An exposed β-strand poses a particular chemical problem for a binder. Its backbone offers hydrogen bonds that water already satisfies, so a partner must replace them in good geometry while also accommodating the charged and oily side chains nearby. The site here, on a YcfA family protein from Cyanophyceae, combines strands with loops and a stretch of helix, and the binder is a nanobody. All structures and outcomes below are computational predictions, untested by experiment.

Target sequence: MGKLSKLVKYLLSRPPEARFEEISYVLEAFGYQETRVRGSHHAFENEQGEVIIIPKKGGKKVKRTYIEETIRLLDLENWQDEN

Starting nanobody: EVQLVESGGGVVQPGGSLRLSCAASGFTISDYNMHWVRQAPGKGPEWVSSILVVGGFLLYADSVKGRFTISRDNSKNTLYLQMNSLRPEDTALYYCARTSSGYWQNLKDVSQYDYSSQGTLVTVSS

Predicted complex (target, then binder):
């Protein structure tokens, strides 16, 4: 199981918090790039004009609410690792 | 009840400047994501700029970055677009629009706007 598949499985468990790097890695694998940072808010955009804002807690973590928003945005429930 | 009324359009020379205003009534402008959209003759709508509630981000289409500035004045409940270094290809009907605030937004999907203004014509020609 590759790194992306492990992270997706982890996020789907809906932990209370995840590391910001874990959310960022998954978003980037799905075509999002971090384009702006303002305070604790990190904006990620894709080529289709979709923007998601990820608040970072304590400078390191992302709360479950935003983990759930990432799951919904990327449709991770229906994502399959083809390897 | 909810109204968006824009003004400030007109005819200007290439390289000129205009400032568009969009006065809001029936809601508090700082509670919503606010957008500028333009539509050139014979073309579909094109997203220009947004100001987002979450994080206070100011976002711009690549075609206008560095030339246009979005802002708002909450005491006047008014959205602005400062347009500098105007080019003939900026000629369009410009309107402002609103979407509910949230953690994600599809900027290019105009069907998500719940209210839009009528539009003000900007013509850039010599």
């Amino acid at each position: 199981m590759g790194k992306l598949s492990k992270l997706v499985k982890y996020l789907l468990s809906r932990p209370p918090e995840a590391r910001f790097e874990e959310i960022s890695y998954v978003l980037e694998a799905f075509g999002y790039q971090e384009t702006r940072v303002r305070g604790s808010h990190h904006a990620f955009e894709n080529e289709q004009g979709e923007v998601i804002i990820i608040p970072k807690k304590g400078g390191k973590k992302v709360k479950r609410t935003y983990i759930e928003e990432t799951i919904r945005l990327l449709d991770l429930e229906n994502w399959q690792d083809e390897n | 009840e909810v109204q968006l009324v824009e003004s400030g359009g007109g005819v200007v020379q290439p390289g000129g400047s205009l400032r568009l205003s969009c006065a809001a009534s029936g809601f508090t402008i700082s509670d919503y994501n606010m957008h500028w959209v333009r539509q050139a003759p014979g073309k579909g709508p094109e997203w220009v700029s947004s100001i987002l509630v979450v994080g206070g981000f100011l976002l711009y289409a690549d075609s206008v970055k560095g030339r246009f500035t979005i802002s708002r004045d909450n005491s006047k409940n008014t959205l602005y677009l400062q347009m500098n270094s105007l080019r003939p290809e900026d000629t369009a009907l410009y309107y402002c629009a609103r979407t509910s605030s949230g953690y994600w937004q599809n900027l290019k999907d105009v069907s998500q706007y719940d209210y839009s203004s009528q539009g003000t014509l900007v013509t850039v020609s010599s």

Residues are numbered sequentially along each chain, without an antibody numbering scheme. At the start, the nanobody's CDR3 loop runs along the target, with Y103, Q105 and L107 making backbone-to-backbone hydrogen bonds to target I53, V51 and G49. In CDR2, F57 lies across the target's strands, while the backbones of G55 and G56 bond to target R38. Each trial is made from, and compared with, the parent sequence, meaning the best design so far.

What does V to L at position 54 do? Predicted affinity is essentially unchanged, and the parent sequence stays. Either side chain rests against target I53, so the extra carbon appears to add little. Binder Y103 loses its contact with target P55 and its hydrogen bond to target Y66, without evident net cost.

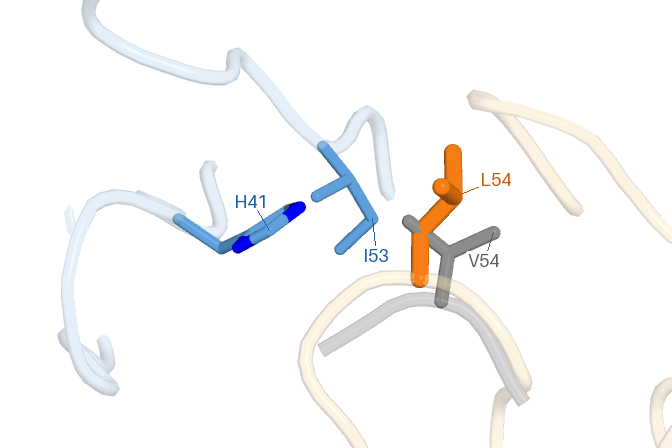
V to L at position 54, with the old side chain in gray, the new one in orange, and target H41 and I53 in blue. Here and below, any dashes link polar atoms that lie close in one sampled model; the text goes by what most predictions agree on, which may be fewer bonds.

How does Y to I at position 103 fare? It is superior by the score and enters the parent sequence. Isoleucine keeps the backbone bond to target I53 and the packing against I53 and Y66. It gives up target P55 and the hydrogen bond to Y66, but reaches E69 and L73 on the target's helix. A branched aliphatic group probably fits this junction of strand and helix better than a flat ring.

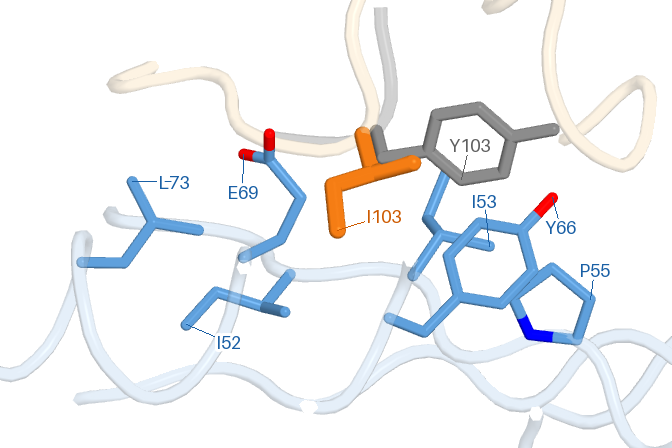
Y to I at position 103, among target I53, P55, Y66, E69 and L73.

What follows from W to M at position 104? Predicted affinity is lower, so tryptophan stays. Its ring lies against target E50, I52 and L73 and donates a hydrogen bond to E50. Methionine keeps the two hydrophobic neighbors but has no side-chain donor and loses E50 altogether, which suggests that oiliness alone is insufficient here.

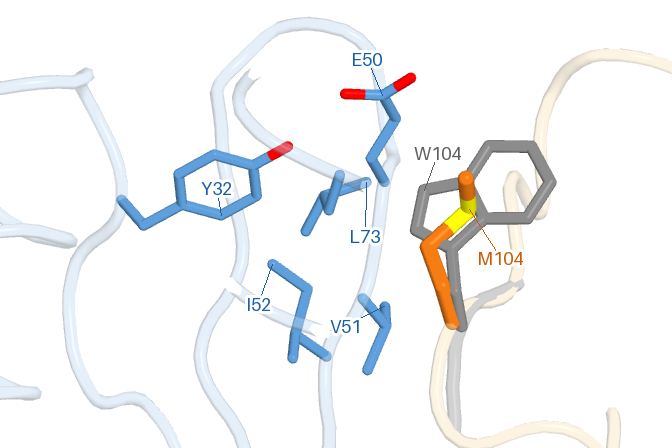
W to M at position 104, beside target E50, I52 and L73.

And W to G at position 104, together with K to N at position 108? The pair is far inferior by the score and is dropped. Glycine removes the ring that meets target E50, I52 and L73, while asparagine replaces a lysine that bonds to the backbone of target E47 and touches G49. The variant cannot be placed reliably on the target, so its contacts are unknown, and neither change can be singled out.

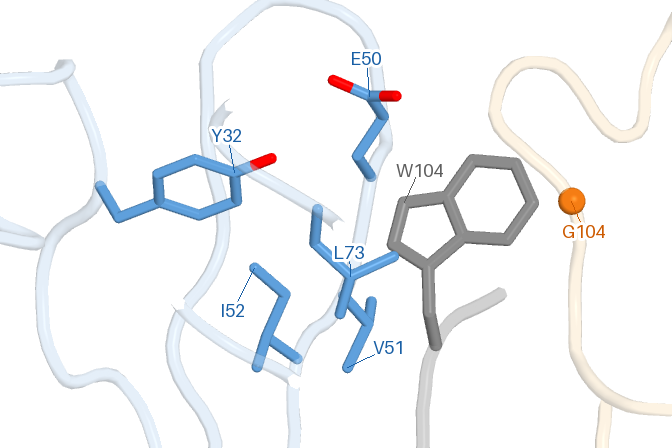
W to G at position 104, laid onto the parent sequence's pose near target E50, I52 and L73.

Where does W to Y at position 104 lead? Predicted affinity is much higher, and Y104 is carried forward. Tyrosine preserves the hydrogen bond to target E50 and the packing against E50 and L73, though it no longer touches I52. Its hydroxyl may meet the glutamate in better geometry, but the contacts alone do not explain so large a gain.

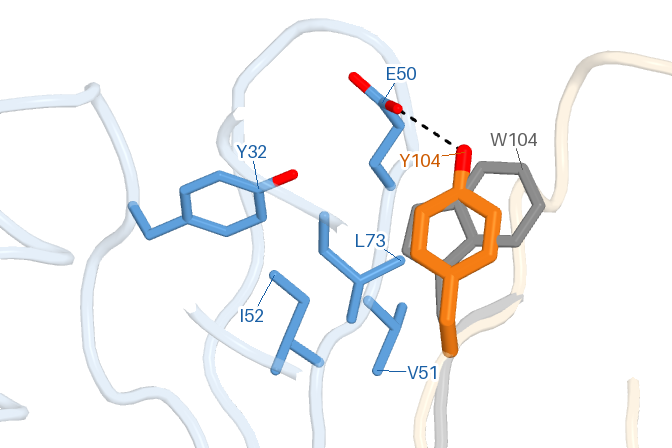
W to Y at position 104, with target E50, I52 and L73.

What about G to W at position 55 with K to H at position 108? This variant is far inferior by the score and is set aside. In the parent sequence, the G55 backbone bonds to target R38, and K108 engages the target loop from E47 to G49. No dependable arrangement emerges for the variant. A bulky ring could disturb the CDR2 turn, although the histidine may also contribute.

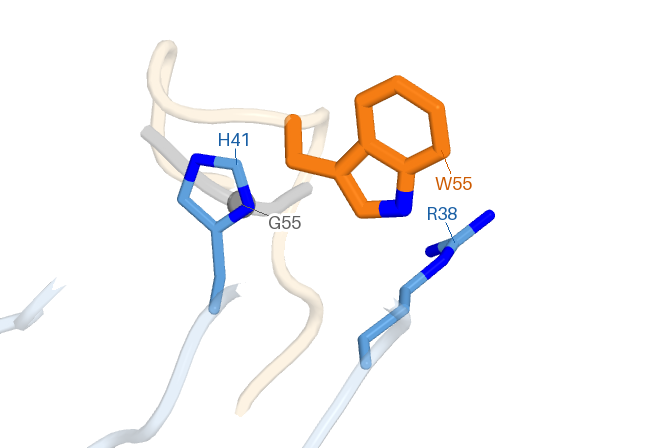
G to W at position 55, near target R38 and H41.

How do S to E at position 100 and K to Y at position 108 perform together? Predicted affinity is higher, and both join the parent sequence. Position 100 has no consistent contact with the target before or after. Y108 gives up lysine's bond to the backbone of target E47 but still covers Q48 and G49. A ring may sit well over a glycine, whose backbone is exposed, but the trial does not separate the two changes.

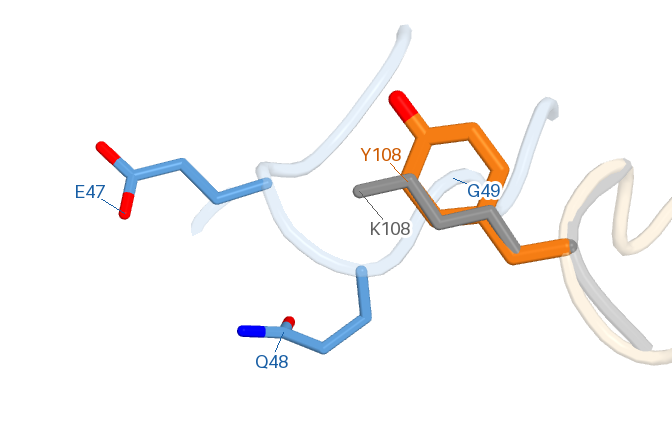
K to Y at position 108, alongside target E47, Q48 and G49.

What is the effect of L to F at position 107? The design is far inferior by the score, so leucine remains. Both residues make the backbone bond to target G49 and lean on V51, leaving the loss unexplained by contacts. One possibility is that the larger, rigid ring fits this spot poorly.

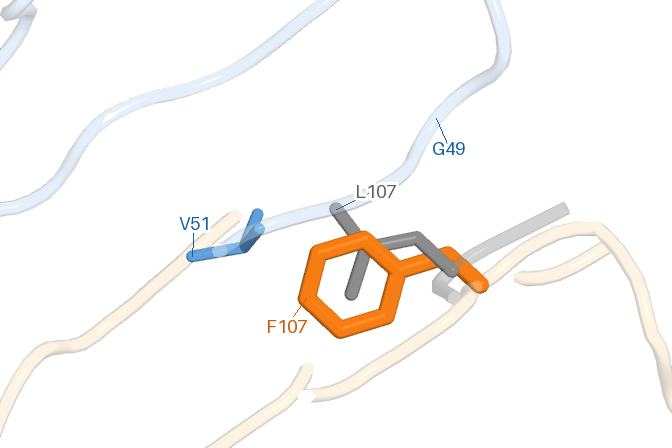
L to F at position 107, next to target G49 and V51.

What happens with Y to H at position 104 plus N to K at position 106? Predicted affinity is much lower, and neither is kept. Histidine touches only target L73, losing both the hydrogen bond and the packing with E50. Lysine touches target E50 as asparagine does, and binder K65 now lies near the like-charged target R36. Position 104 parting from E50 echoes the methionine trial, though the cause is not isolated.

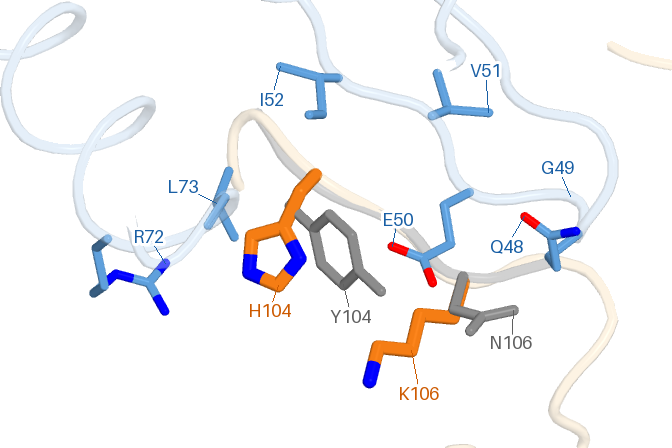
Y to H at position 104 and N to K at position 106, with target E50, I52 and L73.

How does L to Y at position 107 do alongside Y to N at position 108? The combination is far inferior by the score and is discarded. Y107 keeps leucine's contacts, adding packing against target G49 and a hydrogen bond to E45. N108, however, only grazes target Q48 and G49, and binder K65 again approaches target R36. An added hydrogen bond is no guarantee of a better design.

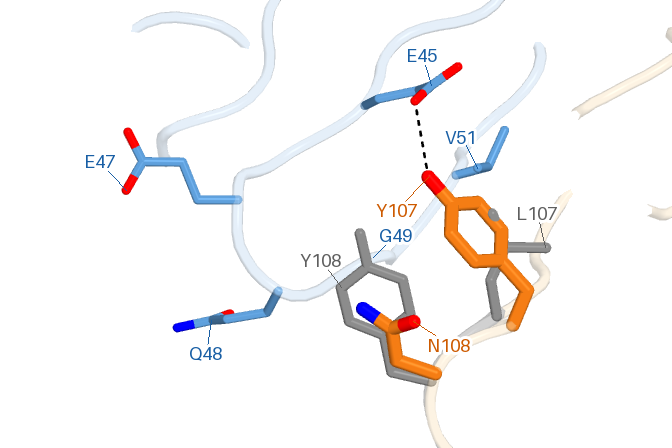
L to Y at position 107 and Y to N at position 108, near target E45, Q48, G49 and V51.

What comes of L to T at position 58 with Q to I at position 105? Much lower predicted affinity leaves the parent sequence in place. The backbone bond from position 58 to target R36 dwindles to a faint contact, and the bond to target R38 shifts from binder G55 to G56. I105 keeps the backbone bond to target V51 and adds packing there. A displaced CDR2 could be responsible, as could the isoleucine.

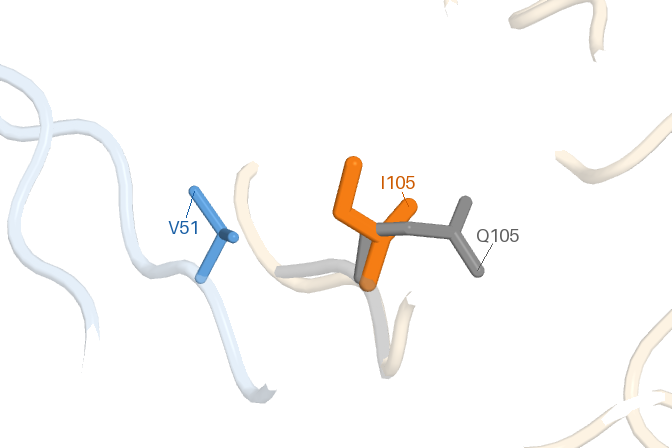
Q to I at position 105, beside target V51.

And G to K at position 55, on its own? It is far inferior by the score, and glycine stays. Lysine touches target H41, but the backbone bond to R38 disappears, and binder I103 trades target L73 for I52. Glycine may permit a backbone shape that residues with side chains adopt poorly. A positive charge near target R38 could add to the cost.

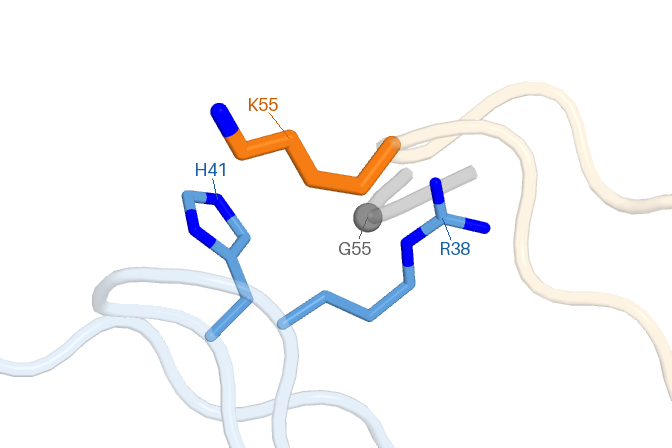
G to K at position 55, with target R38 and H41.

What if I to Y at position 103 and Y to K at position 108 restore two starting residues? Predicted affinity is lower, so I103 and Y108 remain. Y103 regains target P55 but loses E69 and L73, while K108 recovers its bond to the backbone of target E47. The result agrees with the earlier preference for isoleucine, without showing how the cost divides.

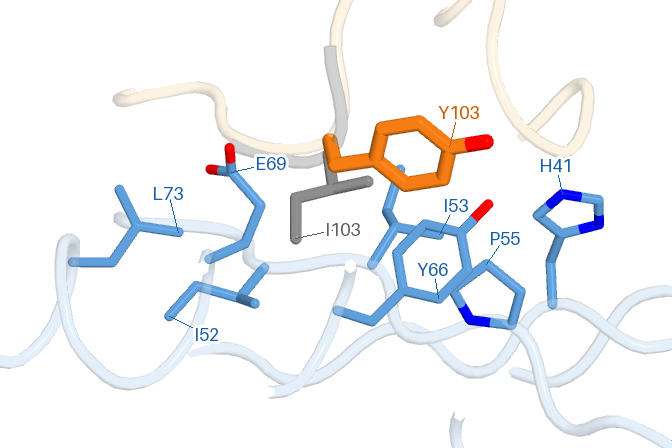
I to Y at position 103, among target I53, P55, Y66, E69 and L73.

How does Y to N at position 108 fare alone? By the score it is far inferior, and it is not kept. Asparagine bonds to the backbone of target Q48 but loses the ring's packing over Q48 and G49. Binder I103 also slips from target I53 and L73 toward I52. Covering this loop seems to matter more than bonding to it, and this change could by itself account for the loss when paired with Y107.

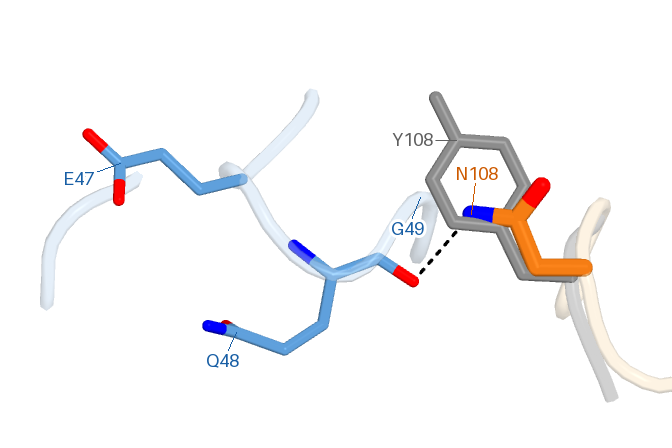
Y to N at position 108, by target E47, Q48 and G49.

What does F to I at position 57 bring? Predicted affinity is lower, so phenylalanine is retained. Its ring spans target R36, V37, R38, H41, A43 and I53, whereas isoleucine misses V37, H41 and A43. Binder L59 gains a contact with target V51, apparently too little to compensate. This patch of sheet seems to suit a broad, flat side chain.

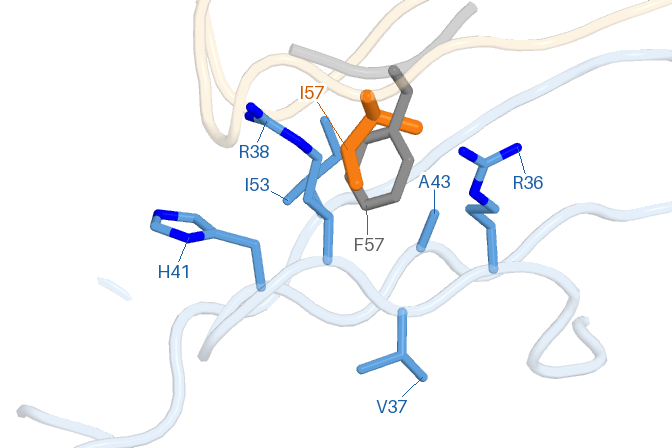
F to I at position 57, against target R36, V37, R38, H41, A43 and I53.

How does the design respond to Q to F at position 105? It becomes far inferior by the score, and glutamine stays. The backbone bond to target V51 persists and the ring adds packing against that residue, so the contacts offer no explanation. A flexible, polar side chain may suit the loop's conformation or its exposure to water better.

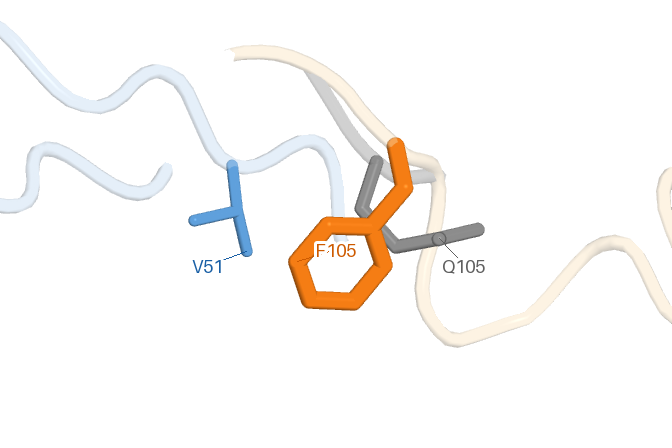
Q to F at position 105, next to target V51.

What results from I to M at position 103 with Y to H at position 108? The pair has lower predicted affinity and is left behind. Methionine holds the backbone bond to target I53 but loses packing against I53 and L73. Histidine still touches target G49 and exchanges packing against Q48 for a bond to its backbone. Thinner packing at either position could explain the decline.

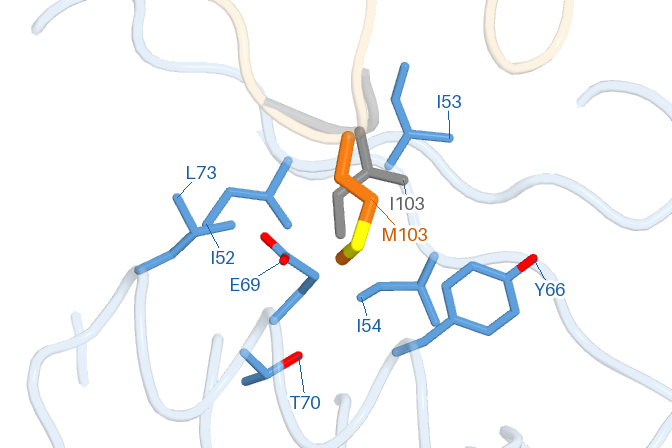
I to M at position 103, with target I53, Y66, E69 and L73.

And V to E at position 54 combined with Q to M at position 105? This trial is inferior by the score, so the parent sequence stands. Glutamate still touches target I53, placing a charge beside an oily group. Methionine keeps the backbone bond to target V51 and adds packing there. Meanwhile, binder I103 loses target L73 and binder K65 nears target R36, leaving several plausible causes.

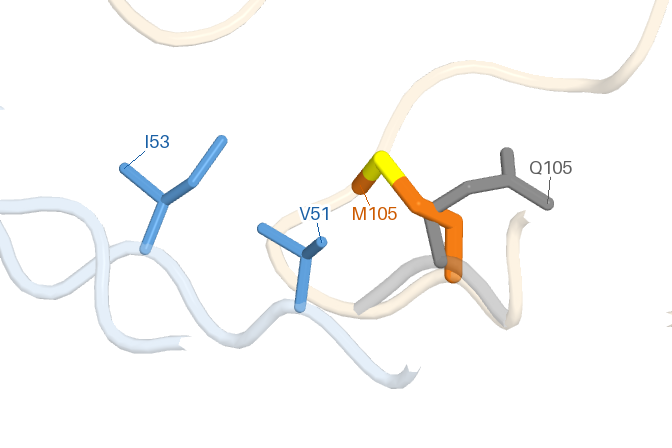
Q to M at position 105, near target V51 and I53.

What do G to Q at position 55 and I to M at position 103 do together? Predicted affinity is much lower, and neither is adopted. Glutamine keeps the backbone bond to target R38, lies against R38 and H41, and hydrogen-bonds to H41. Methionine loses target E69 and L73. Reduced contact with the helix, strain from replacing glycine, or both may outweigh the added contacts.

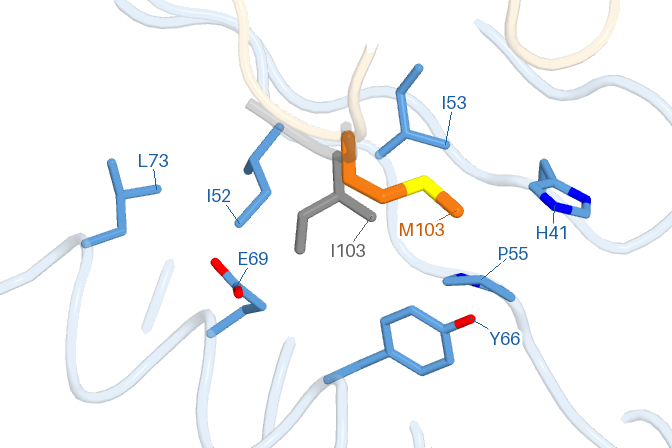
I to M at position 103, shown with target H41, I53, Y66, E69 and L73.

The best design overall carries S to E at position 100, Y to I at position 103, W to Y at position 104 and K to Y at position 108. Its predicted affinity is much higher than that of the start, and its interface is modelled with confidence.

Final nanobody: EVQLVESGGGVVQPGGSLRLSCAASGFTISDYNMHWVRQAPGKGPEWVSSILVVGGFLLYADSVKGRFTISRDNSKNTLYLQMNSLRPEDTALYYCARTESGIYQNLYDVSQYDYSSQGTLVTVSS

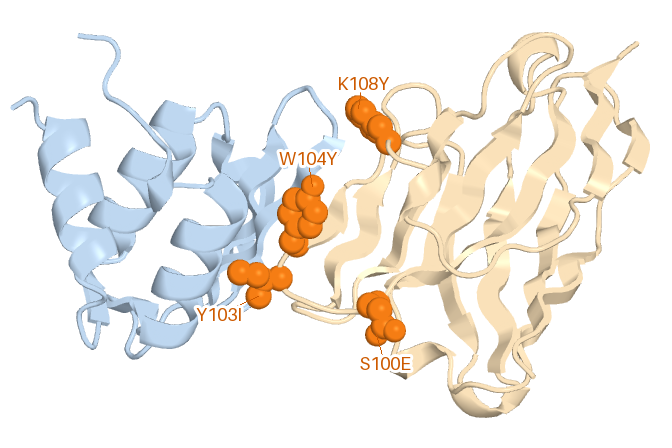
The whole final complex, with the target in pale blue, the binder in pale orange and the side chains that differ from the start as orange spheres.

Against this target, the predictions favor a CDR3 whose backbone at positions 103, 105 and 107 pairs with target I53, V51 and G49. Position 103 does best with a branched hydrophobic side chain that reaches the helix, and position 104 with an aromatic donor, preferably tyrosine, that bonds to target E50 and touches L73. Tyrosine at 108 covers target Q48 and G49. E100 accompanies it, but its own contribution is unknown. In CDR2, the favored arrangement is valine or leucine at 54, glycine at 55 and a broad ring at 57, with the backbones of 55 and 58 bonding to target R38 and R36.

The predictions argue against adding a side chain at 55, putting a ring in place of leucine at 107, replacing glutamine at 105 with a hydrophobic residue, or shrinking the rings at 57 and 108. Several inferior variants gain hydrogen bonds or packing, so a new contact is best judged together with what it displaces.